The target is a ribosomal protein S18 acetylase RimI-like enzyme from Thermosporothrix: MEPFAVGSTVRRAAGSAEQASCLTIALSLPDFFTREAVEGAMRLDLARHETFVAEREGQIVGFLVARRKSQALAEILWLAVSEAFQRQGIGSMLMMTFLASCRRQGVRLIEVKTLAPLANGDNYQPTRAFYEAHHFECLEIIDPFPGWMPGNPCAIYVRTVDMPQQEARH

The starting design is a 63-residue minibinder: SRKYALMFHGAEDLSPEAYREMQRLMQEYMEEMAKVPADDDATKRALYRKYYNLIHRVVYLLN

Here is the predicted structure of the unmutated complex.
């Protein structure tokens, strides 16, 4: 499969079977998603917001959940790729398909929240690097962020939908 | 061992009742945590885990 051929391998989720597949992927990544978060907030978000799924040989291998916060702003709520398919461009394919959709809808800004660096280390450096490679920049760090347990600083990353160089640097 | 910082993407998606109960439980957690000796890591971890689970369960029951 060529991850970036056209987006024929990334599409919007159509129903509850695909939502269940997304939850299964997240449960298989316990270093990043607790069972409580998956069965609670993630399940609700999958039911209420747009989901893009990456598919390989009829199997869902990754997903991106996003919501519209205003006419100009969308937020990535969840992004996950099955461990076996990581580092094969699936996350980038989901991101680029999402950005193209945002452009068509007139969205101008994207935000995403993730864990800010902890002094003694954390699991989220690859996640932060992924967003930074996709031209997100950290707008601010908030601790406590409302709804997160104290001591888990929230980094708010933002980018424009269109980049100064026509979309993204090469 | 697994440690998770994120419970959900923020309180902004919660019903007013879920938000109030989440705030109440967070305040209770902070007050209880303030009573724990600085070097009692076992109690700190147990308290964190207790409130993490309580907040997730209550928020989803009310939301």
């Amino acid at each position: 499969m060529e991850p970036f051929a056209v987006g024929s391998t990334v599409r919007r989720a159509a129903g509850s079977a695909e939502q269940a597949s997304c939850l299964t992927i997240a449960l298989s990544l316990p270093d990043f998603f607790t069972r409580e978060a998956v069965e609670g907030a993630m399940r609700l978000d999958l039911a209420r917001h747009e989901t893009f799924v990456a598919e390989r040989e009829g199997q869902i291998v990754g997903f991106l959940v996003a919501r519209r916060k205003s006419q100009a702003l969308a937020e990535i709520l969840w992004l996950a790729v099955s461990e076996a398919f990581q580092r094969q461009g699936i996350g980038s394919m989901l991101m680029m398909t999402f950005l193209a959709s945002c452009r068509r809808q007139g969205v101008r800004l994207i935000e995403v929240k993730t864990l800010a660096p902890l002094a003694n280390g954390d699991n989220y450096q690859p996640t932060r690097a992924f967003y930074e490679a996709h031209h997100f920049e950290c707008l601010e760090i908030i601790d406590p962020f409302p709804g997160w347990m104290p001591g888990n600083p929230c980094a708010i990353y933002v980018r424009t939908v269109d980049m100064p160089q026509q979309e993204a640097r090469h | 061992s697994r440690k998770y910082a994120l419970m959900f993407h923020g309180a902004e998606d919660l019903s007013p009742e879920a938000y109030r109960e989440m705030q109440r439980l967070m305040q209770e957690y902070m007050e209880e945590m303030a009573k724990v000796p600085a070097d009692d890591d076992a109690t700190k971890r147990a308290l964190y885990r207790k409130y993490y689970n309580l907040i997730h369960r209550v928020v989803y029951l009310l939301n």

The site spans a target loop around Trp148 and Met149, strands carrying Arg67, Lys69, Leu77 and Trp78, and a helical stretch that includes Glu36 and Leu44. The binder's N-terminal loop reaches the target's loop and strands, its first helix lies against that same loop, and its second meets the helical stretch. All structures and binding effects here come from computation, not measurement. Each mutant is compared with its parent, the best design so far.

## Position 29

With isoleucine in place of Tyr29, predicted affinity turns out lower. The tyrosine, in the binder's first helix, rests against target Met149 and Pro150, while the mutant has no reliable placement. A shorter, branched side chain may be a poor substitute for the ring.

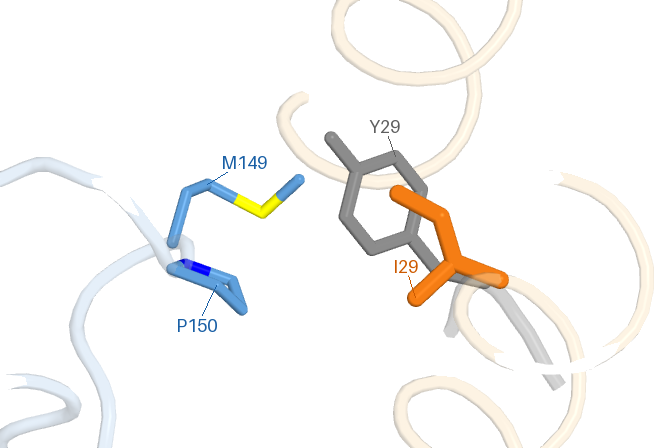
Isoleucine (orange) in place of Tyr29 (gray), overlaid on the parent's pose beside target Met149 and Pro150 (blue). Dashes in these pictures mark polar contacts in a single prediction; the text goes by what most predictions agree on, which may be fewer bonds.

## Position 11

The sequence with tyrosine in place of Ala11 is predicted to bind about as tightly, and the parent stays. This loop position still touches target Pro146 but loses its backbone hydrogen bond there, and binder Met26 leaves target Trp148.

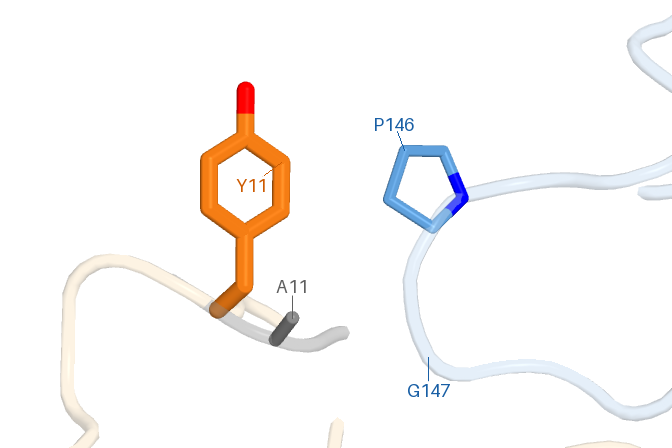
Tyrosine in place of Ala11, with target Pro146 and Gly147.

## Positions 4 and 52

With histidine in place of Tyr4 and lysine in place of Tyr52, modelled binding worsens. Both tyrosines contact target Thr34 in the parent, where Tyr52 hydrogen-bonds to it and also meets target Glu36. The mutant's pose is uncertain, and neither mutation can be blamed alone.

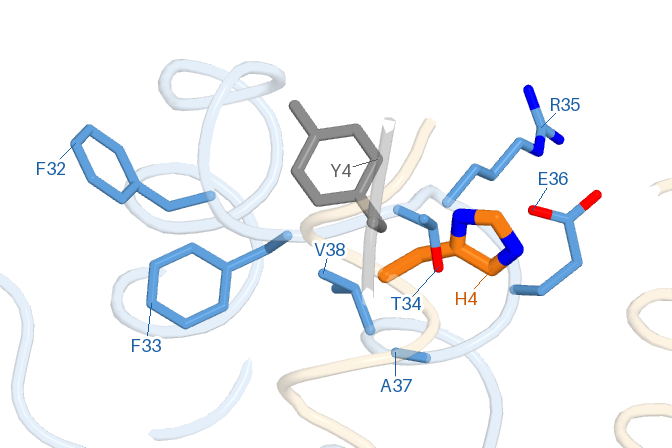
Histidine in place of Tyr4, overlaid on the parent's pose near target Thr34 and Glu36.

## Positions 9 and 48

Computationally, the binder with isoleucine in place of His9 and phenylalanine in place of Tyr48 compares unfavorably with the parent. His9 hydrogen-bonds to the backbone of target Leu77, and Tyr48 to target Asn152. Neither new side chain can do so, which may explain why no dependable pose emerges.

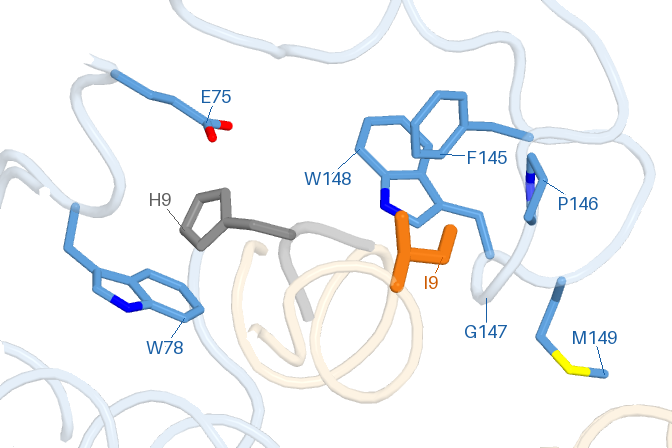
Isoleucine in place of His9, overlaid on the parent's pose near target Glu75, Trp78 and Trp148.

## Positions 12 and 29

Predicted affinity is reduced with valine in place of Glu12 and tryptophan in place of Tyr29. Valine cannot keep the glutamate's salt bridges to target Arg67 and Lys69, and tryptophan may crowd target Met149 and Pro150. Either could matter, and the mutant cannot be placed with confidence.

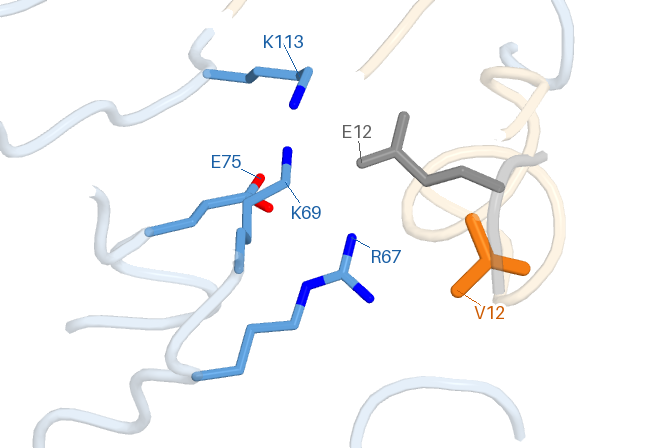
Valine in place of Glu12, with target Arg67, Lys69, Glu75 and Lys113.

## Positions 12 and 29 again

Threonine in place of Glu12, with phenylalanine in place of Tyr29, has an unfavorable computed effect on binding. The pair removes a charge facing target Arg67 and Lys69 and a hydroxyl from the ring beside target Met149. No clear pose results, and this mutant alone cannot separate the effects.

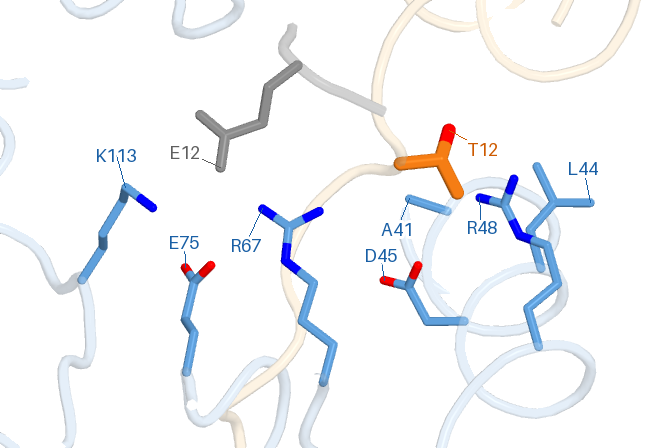
Threonine in place of Glu12, overlaid on the parent's pose near target Arg67, Glu75 and Lys113.

## Position 9

With methionine in place of His9, expected affinity comes out lower. The histidine lies against target Leu77 and Trp78, whereas the mutant's position is unresolved. Methionine offers hydrophobic surface but cannot replace the hydrogen bond to Leu77, suggesting that polarity matters here.

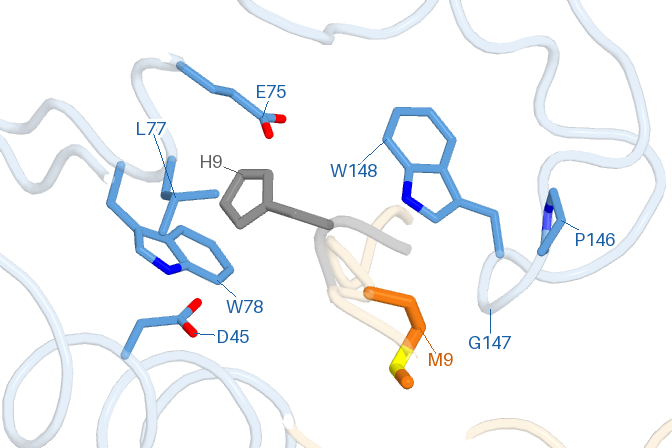
Methionine in place of His9, with target Leu77, Trp78 and Trp148.

## Position 13

The sequence with arginine in place of Asp13 is modelled to bind about as tightly as the parent and is not kept. A salt bridge to target Arg67 becomes a contact between like charges. The pose shifts, and new contacts, including a backbone hydrogen bond from binder Leu6 to target Met149, may offset the losses.

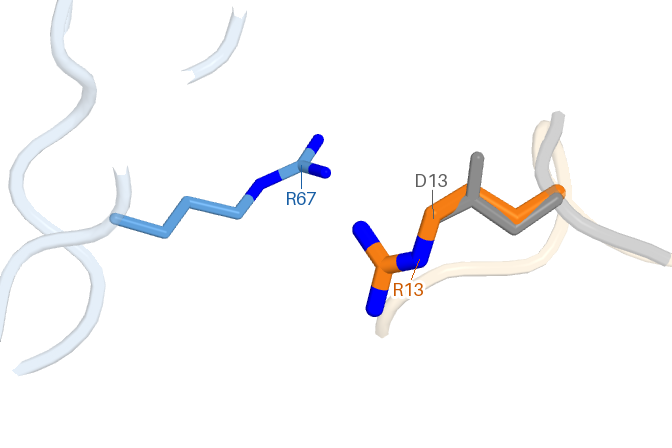
Arginine in place of Asp13 beside target Arg67, with the parent overlaid on the new pose.

## Position 8

With tryptophan in place of Phe8, predicted binding holds steady, so the parent remains. The phenylalanine contacts target Gly147 and makes a backbone hydrogen bond to target Trp148, while the tryptophan only grazes Trp148. The contacts do not explain why this costs so little.

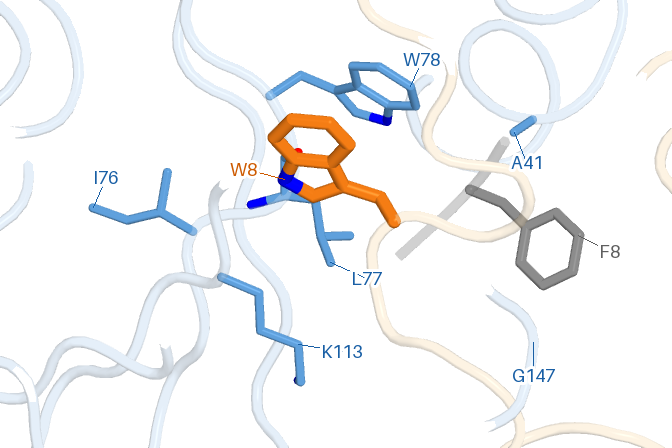
Tryptophan in place of Phe8, with target Leu77, Trp78 and Gly147.

## Position 29 again

Computationally, the binder with phenylalanine in place of Tyr29 binds far better, and it becomes the parent. The ring keeps its contact with target Met149 and leaves Pro150. As the pose shifts, binder Leu6 and Phe8 form backbone hydrogen bonds with target Met149 and Gly147, and binder Met7 meets target Trp148, although Phe8 loses its bond to Trp148.

Removing the hydroxyl while keeping the ring may let the binder settle better against this largely nonpolar loop. The result also implicates threonine at position 12 in the earlier double mutant's decline.

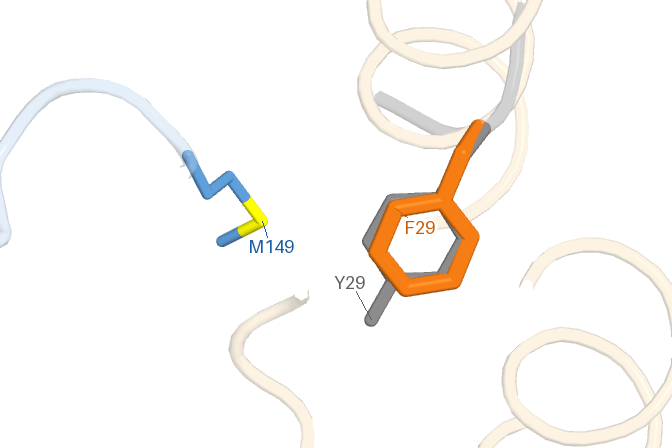
Phenylalanine in place of Tyr29 beside target Met149, with the previous parent overlaid on the new pose.

## Position 4

Predicted affinity is sharply reduced with isoleucine in place of Tyr4. In the new parent this loop tyrosine only brushes target Met149, yet the mutant has no trustworthy pose. So slight a contact does not explain the loss.

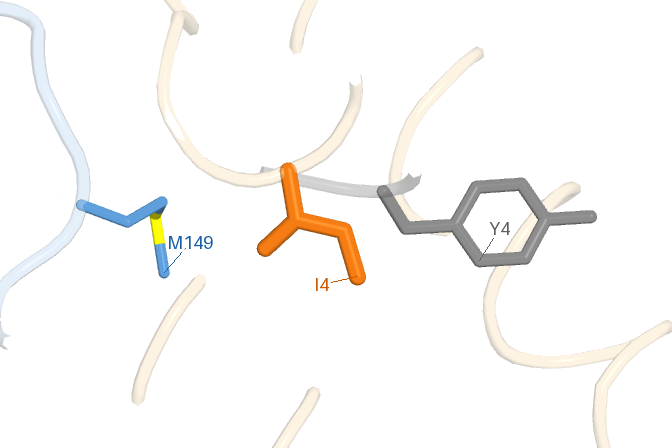
Isoleucine in place of Tyr4, with target Met149.

## Positions 4 and 5

Histidine in place of Tyr4, with aspartate in place of Ala5, has a strongly unfavorable computed effect. Both original residues skim target Met149, and Ala5 also skims target Asn152. The mutant's placement is uncertain, and either the changed ring or the added charge could be responsible.

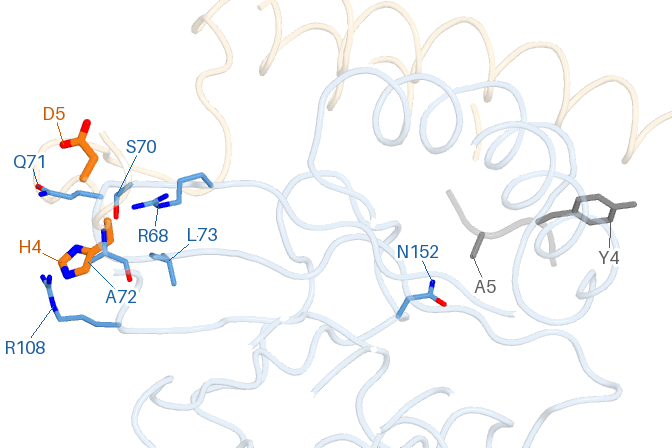
Histidine in place of Tyr4 and aspartate in place of Ala5, overlaid on the parent's pose, with target Arg68, Arg108 and Asn152.

## Positions 2 and 49

With asparagine in place of Arg2 and histidine in place of Arg49, modelled affinity turns out lower. Arg2 lies against target Leu118 and Asn152, whereas asparagine scarcely reaches Asn152. His49 gains a hydrogen bond to target Glu36, but binder His9 and Glu12 lose packing against the target. The loop's losses may outweigh the helix's gains, though neither mutation is tested alone.

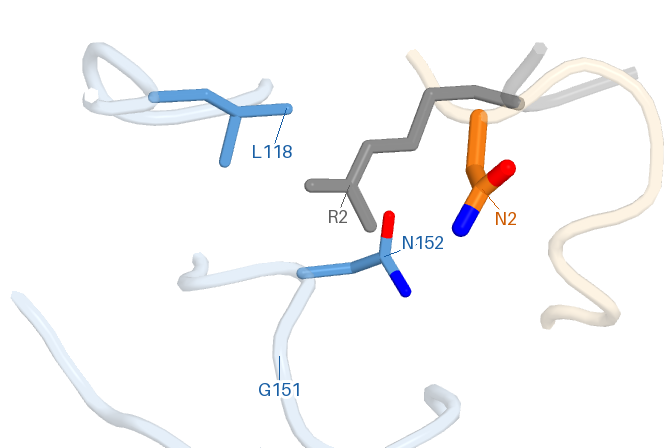
Asparagine in place of Arg2, with target Leu118, Gly151 and Asn152.

## Position 19

The sequence with glutamine in place of Tyr19 is predicted to bind far more loosely. This first-helix tyrosine sits against target Pro146, and the mutant finds no convincing pose. Aromatic rings pair well with proline, an interaction that glutamine probably cannot replace.

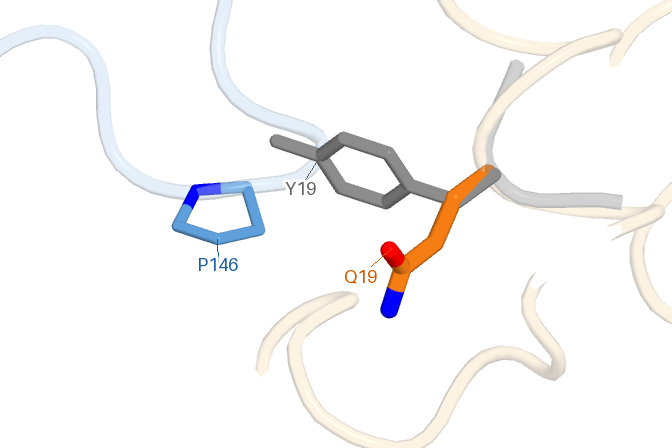
Glutamine in place of Tyr19, overlaid on the parent's pose beside target Pro146.

## Position 4 again

With serine in place of Tyr4, predicted binding worsens greatly. The tyrosine's faint contact with target Met149 again gives way to an unresolved pose. Since neither a small hydroxyl side chain nor isoleucine serves, the ring may help shape the binder's own loop.

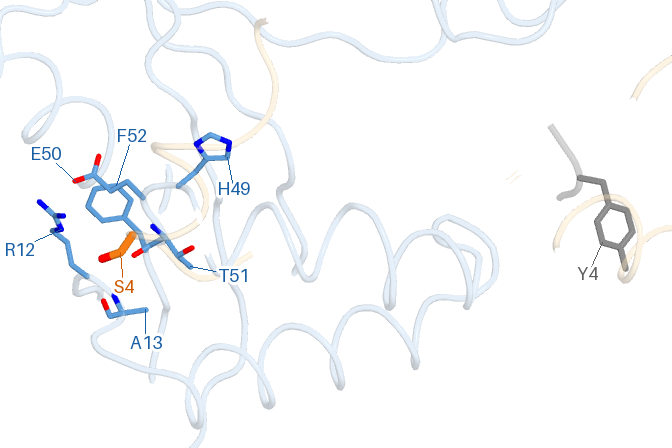
Serine in place of Tyr4, overlaid on the parent's pose, with target Arg12, His49 and Phe52.

## Positions 56 and 57

Computationally, the binder with leucine in place of His56 and glutamate in place of Arg57 compares favorably with the parent, and both mutations are carried forward. In the second helix, leucine keeps the histidine's contacts with target Gly40 and Leu44 and adds Ala41. Binder Tyr60 gains a hydrogen bond to target Asp45, and binder Met26 regains target Trp148.

Leucine plausibly suits this nonpolar patch. Position 57 has no consistent target contact before or after, but an indirect contribution cannot be excluded.

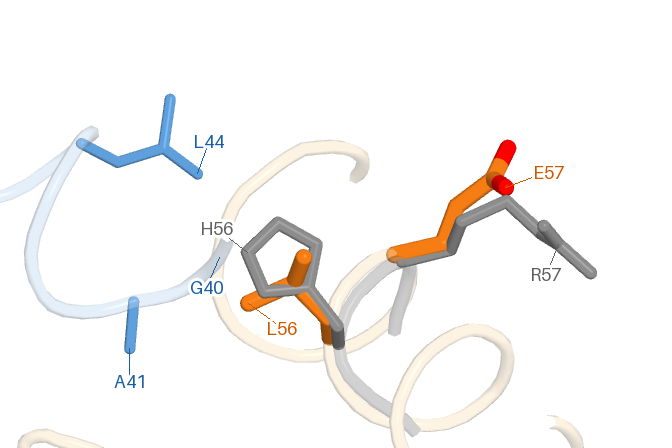
Leucine in place of His56 and glutamate in place of Arg57, with target Gly40, Ala41 and Leu44.

## Position 9 again

Predicted affinity is essentially unchanged with asparagine in place of His9, and the parent is retained. Asparagine trades the contacts with target Leu77 and Trp78 for a hydrogen bond to target Trp148. Set beside the methionine and isoleucine mutants, this suggests that hydrogen bonding matters more here than the particular partner.

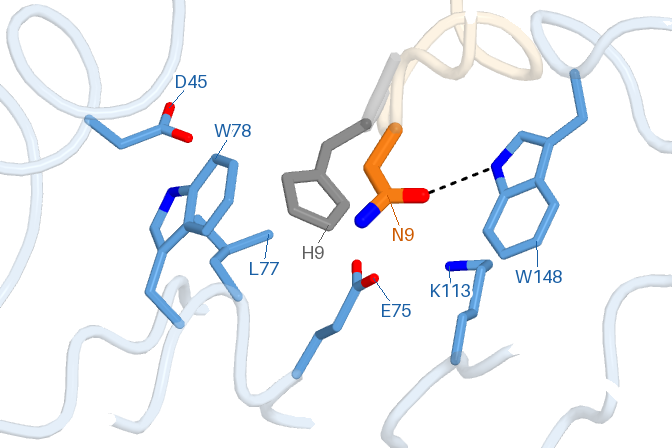
Asparagine in place of His9, with target Leu77, Trp78 and Trp148.

## What the target wants

The best design has phenylalanine in place of Tyr29, leucine in place of His56 and glutamate in place of Arg57. It is predicted to bind far better than the start, with a confidently modelled interface.

Its sequence is: SRKYALMFHGAEDLSPEAYREMQRLMQEFMEEMAKVPADDDATKRALYRKYYNLILEVVYLLN

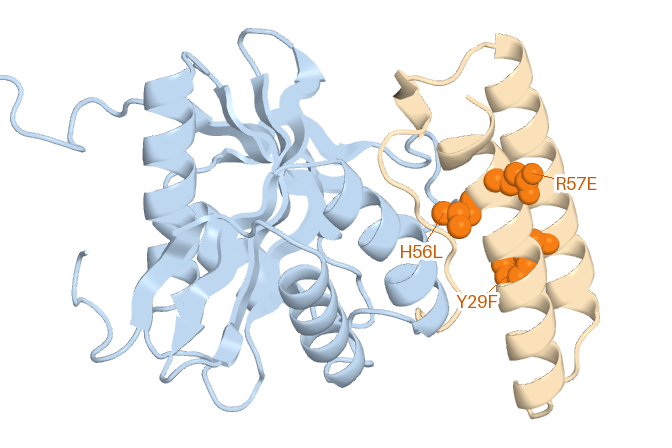
The final complex, with the target pale blue, the binder pale orange and the side chains that differ from the start as orange spheres.

The predictions favor a binder that covers the target loop from Pro146 to Pro150 with aromatic and nonpolar side chains: phenylalanine at 29, tyrosine at 19 and methionines at 22, 26 and 30. Binder Leu6 and Phe8 add backbone hydrogen bonds. Toward the strands, they favor a hydrogen-bonding side chain at 9 and glutamate at 12, which pairs with target Arg67, Lys69 and Lys113. Against the helical stretch, they favor binder Leu56, tested only together with Glu57, alongside tyrosines at 48, 52 and 60.

The predictions argue against replacing binder Tyr4, despite its slight contact, and against losing the ring at 19 or 29, making 9 hydrophobic or removing the charge at 12. Changing binder Arg2 and Arg49 together also costs predicted affinity. Positions 8, 11 and 13 tolerate the larger side chains tried, without a predicted gain.